The target was a MarR family transcriptional regulator.

Target sequence: MNPAPILEVITARESVAGVAADELRGQISALSQQLTALETELAELATTRNTLLRLAGHTDDGQCAGTGPGNPTYQQILAVFTTAEQQLRAKDICRALGIGVTANHTEGLRAKLNRLVTRGVLTEDQPGLFALAPAPAGHADATVA

Starting minibinder sequence: SRLRRVRFRLEGYMIHAMIASSKKAQIRWVRRGQRYLNRAMRKADPGDRKLQALLKGFKIVFKWMLIAIEAQ

The two are predicted to dock like this:
Amino acid sequence: MNPAPILEVITARESVAGVAADELRGQISALSQQLTALETELAELATTRNTLLRLAGHTDDGQCAGTGPGNPTYQQILAVFTTAEQQLRAKDICRALGIGVTANHTEGLRAKLNRLVTRGVLTEDQPGLFALAPAPAGHADATVA
Amino acid sequence: SRLRRVRFRLEGYMIHAMIASSKKAQIRWVRRGQRYLNRAMRKADPGDRKLQALLKGFKIVFKWMLIAIEAQ
């Protein structure tokens, strides 16, 4: 007895199912790539959000890695100016942050204040007296990077 | 240390962009930050894992800041 007619039907069904399975595998691969891209974007957005909030002075748990009590971060310094809304000297900032008013602390702080003036974040209208810079509508001289 | 100096500079560009009062000024500060970042990446030791992680993180942050500012 020749099984060829039955085997031909089975072979035809195998071919159709194989093509359909390959098409589905292609669709799954494409969707997986899209999902991976979205997962990457979400991680990047979370990093960006967290960085922005920390620099704006908003912190979930107050983590300041790599900065000692006597070496304030730029974020801590700028928070003092934002809160005070007035001109400040280096010693005023030391007092506001609760660090000692010593030559080492004021010299280190003054270096950071000078960098912020160079970048146009602060102004120094009188020697040693710093304030937040006004809105940068006429921001002309910070072209070197 | 180099890590602290680079973090200081990168954070400075972000703060300037965050406090700028116009879209144009915000974009200018972010782009200055990106140029500094690119120079720092060229100089960075590929084996300095902490510095590499910092630079990678700020590359992402500046990208999304620029996208968000331009969408305003």

All structures and outcomes here were computed rather than measured, so every effect on binding is a prediction.

Trial 1, W64G, ranked worse than the starting design. From binder helix 3, the tryptophan had lain against target E41, E44, L45 and T48 and made a hydrogen bond to E44. Glycine left no side chain to cover that surface and may also have loosened the helix. The variant could not be placed reliably, and W64 stayed.

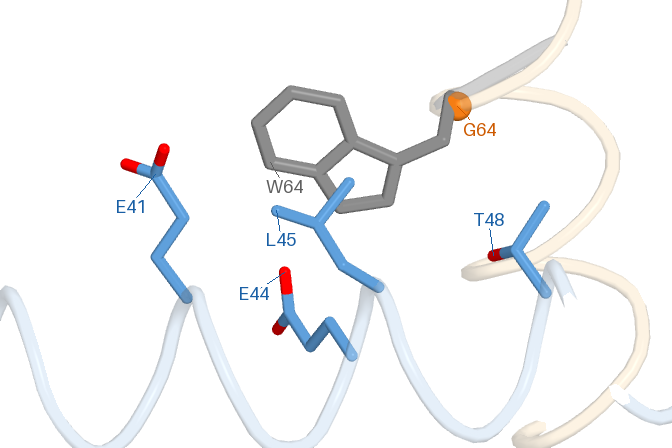
W64G laid onto the earlier pose, with the old side chain gray, the new residue orange, and target E41, E44, L45 and T48 blue. These views use one predicted model apiece and draw its polar contacts as dashes; only those that persist from model to model count as bonds in the text.

In trial 2, F8N ranked better and became the best design so far. The phenylalanine on binder helix 1 had leaned on target R119, whereas the asparagine sat against T118. Binder E11 now formed a salt bridge with R119, so removing the ring may have made the arginine more accessible.

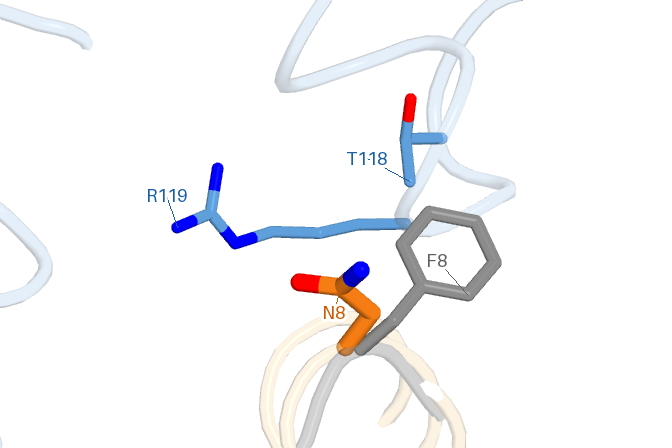
F8N beside target T118 and R119, with the old binder laid onto the new pose.

Trial 3, N8L, ranked about level with the F8N design. Leucine touched both target T118 and R119, but the extra contact brought no evident benefit. The asparagine was kept.

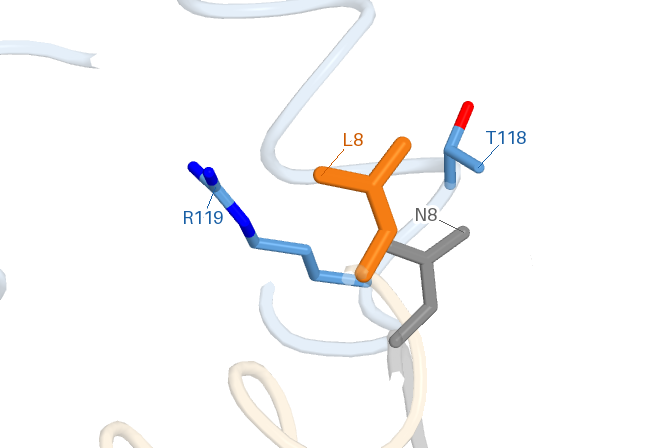
N8L with target T118 and R119.

I15E, in trial 4, ranked worse. The isoleucine on binder helix 1 had nestled among target L55, L116 and V121. Glutamate gave these up for a salt bridge with target R119, which binder N8 now also touched. The ion pair apparently did not repay the lost hydrophobic packing.

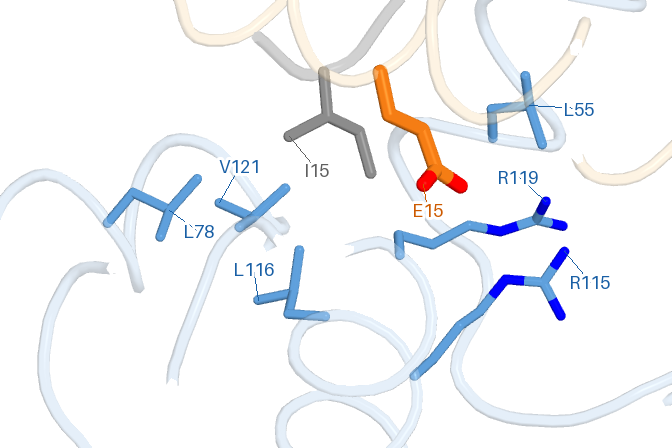
I15E among target L55, L116, R119 and V121.

Trial 5 combined R7L+E11T and ranked far worse, leaving no dependable binding pose. Of these two binder helix 1 residues, R7 had made no lasting contact, while E11 had rested against target L55 and paired with R119. Losing the glutamate seemed the likelier cause, though this trial could not separate the edits.

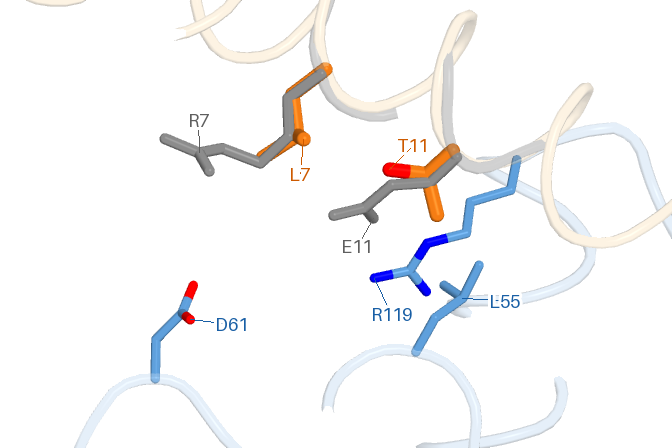
R7L+E11T laid onto the earlier pose, with target L55, D61 and R119.

With R32K+W64N, trial 6 ranked worse. On binder helix 2, R32 had only grazed target P136, and lysine found no regular partner. Asparagine at 64 still touched target L45 and T48 and hydrogen-bonded to T48, but lost E41 and E44. Taken with W64G, this suggested that the broad indole ring mattered, although R32K may have contributed.

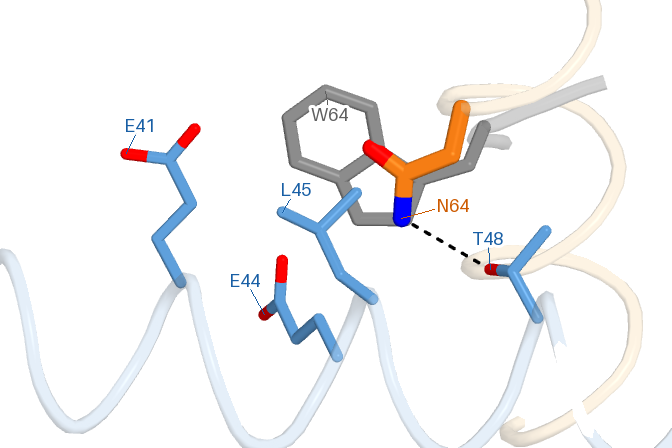
W64N with target E41, E44, L45 and T48.

K43R left the ranking essentially unchanged in trial 7 and was not kept. The lysine on binder helix 2 had just brushed target A145, and arginine made no consistent contact. That fitted a charge-preserving swap at the edge of the interface.

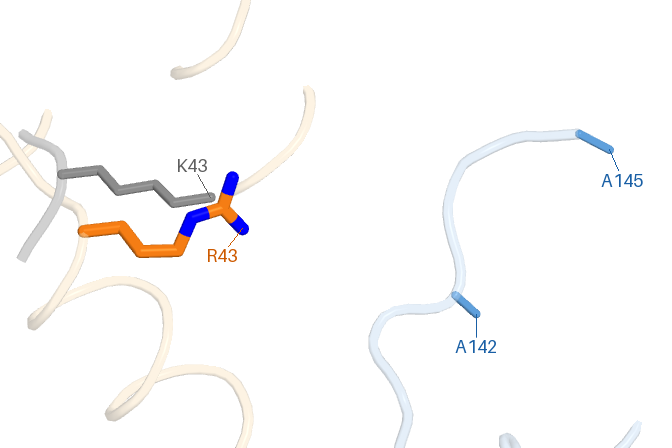
K43R near target A142 and A145.

Trial 8, I15Y, ranked far worse. Where isoleucine had fitted against target L55, L116 and V121, tyrosine left the binder's placement uncertain. Its ring and hydroxyl were probably too bulky or polar for a patch that had also disfavored glutamate.

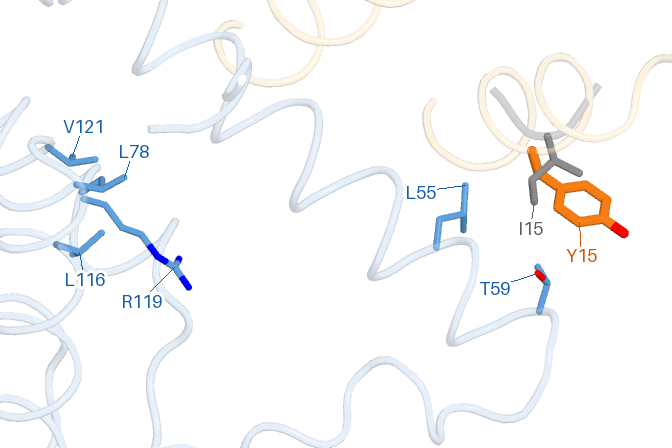
I15Y among target L55, L78, L116 and V121.

In trial 9, I60H also ranked far worse. The isoleucine on binder helix 3 had lain against target E44, and with histidine the complex had no trustworthy arrangement. A polar ring may have fitted poorly along the glutamate's aliphatic stem, but that contact alone hardly explained so large a drop.

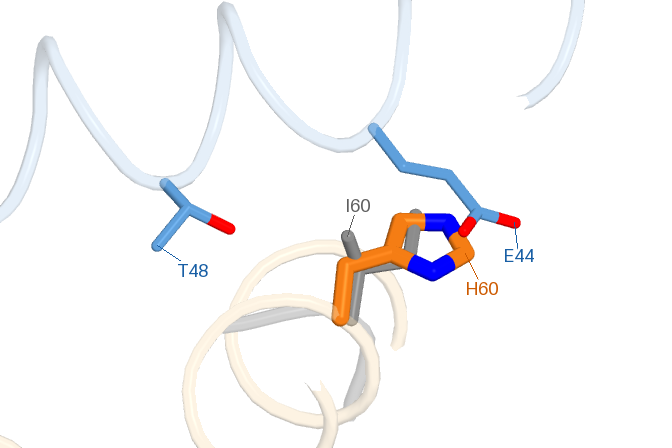
I60H with target E44 and T48.

Trial 10 made the single edit E11I, which ranked far worse. Isoleucine could in principle have touched target L55, but could not replace the salt bridge to R119, and no convincing pose emerged. Like threonine in trial 5, it removed the charge and put a beta-branched residue in the helix, and either could have hurt.

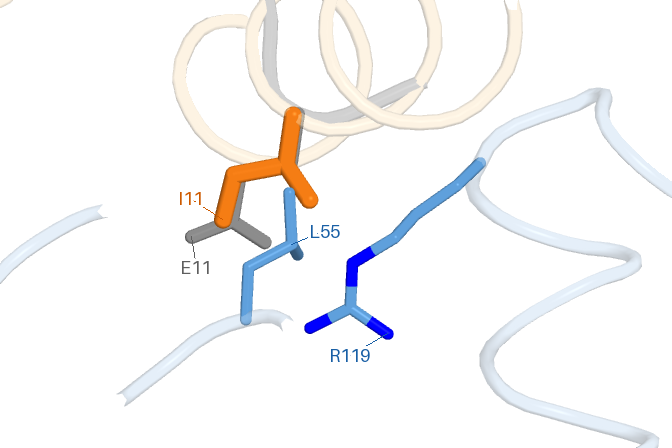
E11I laid onto the earlier pose, beside target L55 and R119.

M14V ranked better in trial 11 and joined F8N in the best design so far. The methionine on binder helix 1 had reached across target T51, L52 and L55, while valine touched only L55. Meanwhile, binder M18 gained target L55 and binder F58 gained target T51. The shorter side chain plausibly let its neighbors settle onto the target helix.

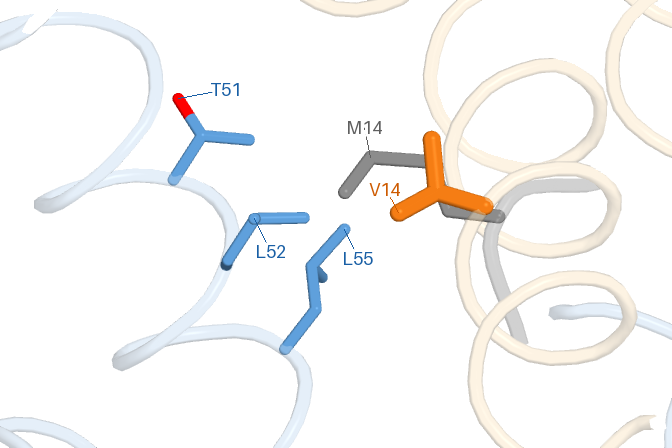
M14V against target T51, L52 and L55.

Trial 12, F58W+K63L, ranked worse. Both edits lay on binder helix 3. Tryptophan kept the contact with target T51, but leucine abolished the salt bridge to target E44, and binder M18 slipped off target L52. The lost charge pair, crowding by the larger ring, or both could have been responsible.

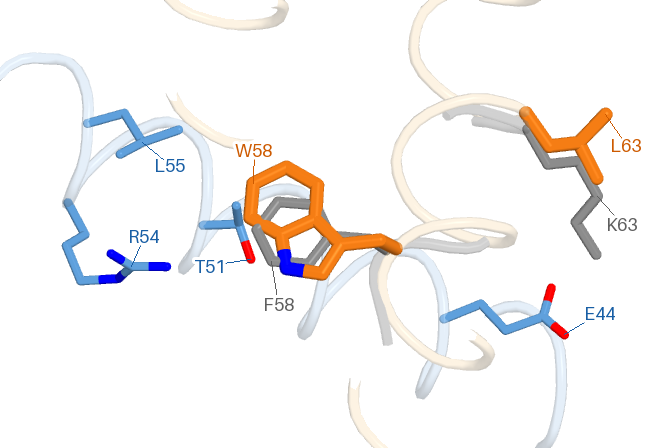
F58W+K63L with target E44, T51, R54 and L55.

R5L+R9Q ranked about the same as the best design so far in trial 13 and was set aside. On binder helix 1, position 5 traded glancing contacts with target V144 and A145 for one with T143. Position 9 lost its hydrogen bond to T143 and merely skimmed target H139. These contacts with the target's C-terminal tail seemed to count for little.

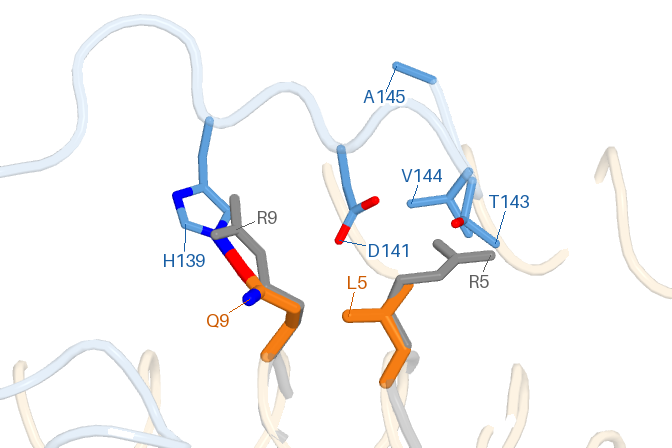
R5L+R9Q near target H139, T143, V144 and A145.

In trial 14, E11V+I60H ranked far worse. By then binder E11 had been bridging both target R54 and R119, while binder I60 lay on target E44. The variant had no well-defined pose, consistent with the earlier results for I60H alone and for a beta-branched residue at 11.

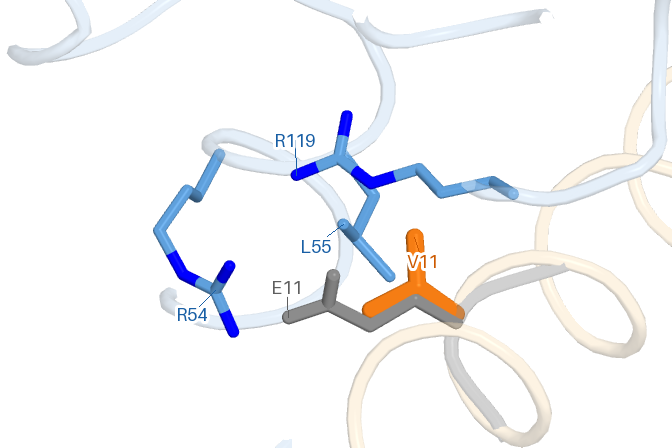
E11V laid onto the earlier pose, with target R54, L55 and R119.

Trial 15 paired I15E+K43W and ranked worse. This time the glutamate kept target L55 and V121 and formed a salt bridge with R119, but lost L116. Tryptophan at 43 gave up the lysine's faint contacts with target V144 and A145. Since I15E had ranked worse alone, a charge in the hydrophobic patch was again the likelier problem.

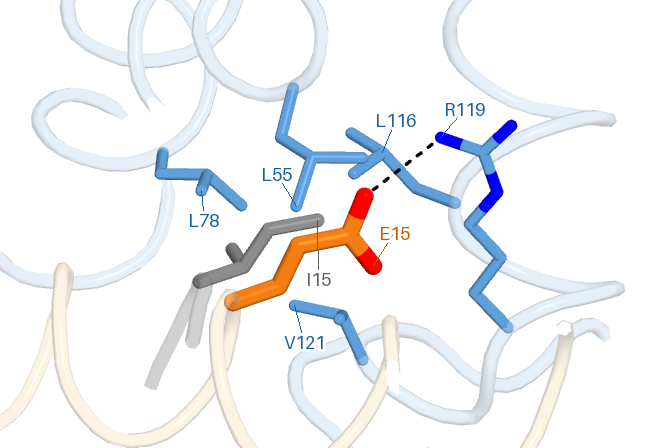
I15E with target L55, L78, L116, R119 and V121.

S21K+R39K, in trial 16, ranked better, and both edits were carried forward. In a binder loop, S21 had lacked a steady partner, whereas lysine reached target E85 to form a salt bridge. On binder helix 2, position 39 lost a marginal contact with target T143, and elsewhere binder I15 lost target L116. The new charge pair was the most plausible benefit, but neither edit was tried alone.

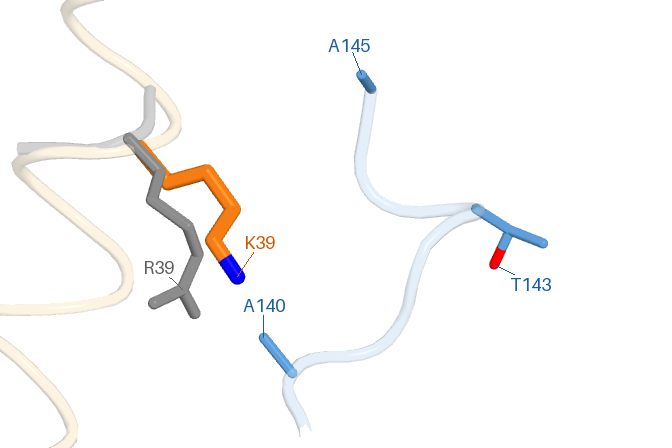
R39K near target A140, T143 and A145.

Trial 17, G57K, ranked better and was kept. The glycine on binder helix 3 had made no persistent contact, while lysine lay against target T47, despite bringing its positive charge close to target R54. Added packing and a steadier helix may have outweighed that repulsion.

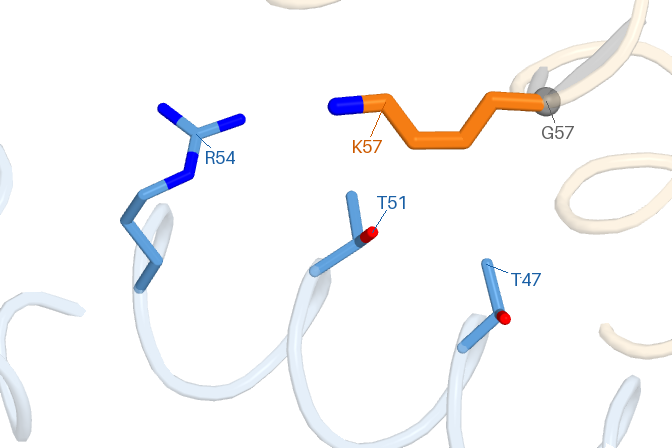
G57K with target T47, T51 and R54.

The best design overall carried F8N+M14V+S21K+R39K+G57K. It ranked far better than the start, and its interface was predicted with confidence.

Final sequence: SRLRRVRNRLEGYVIHAMIAKSKKAQIRWVRRGQRYLNKAMRKADPGDRKLQALLKKFKIVFKWMLIAIEAQ

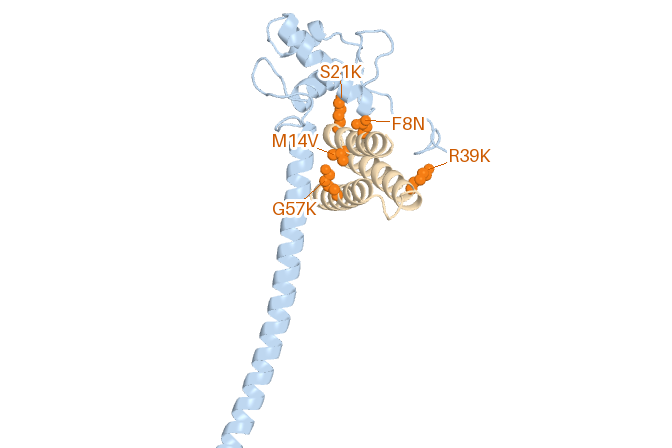
The whole final complex, with the target pale blue, the binder pale orange and the side chains that differ from the start as orange spheres.

The predictions favored a binder that met this target mainly through helices 1 and 3. On helix 1, that meant glutamate at 11 to pair with target R54 and R119, isoleucine at 15 against target L55 and V121, a compact valine at 14, and asparagine or leucine rather than phenylalanine at 8. On helix 3, it meant isoleucine at 60 and a broad tryptophan at 64 around target E44, with lysine rather than glycine at 57. Lysines at 21 and 63, facing target E85 and E44, also appeared useful, though each was changed only alongside another edit. Binder H16, M18, V61 and M65 contributed contacts but were never varied.

The predictions disfavored uncharged, beta-branched residues at 11, glutamate or tyrosine at 15, histidine at 60 and small residues at 64. Edits at 5, 9 and 43, facing the target's tail, offered no evident gain.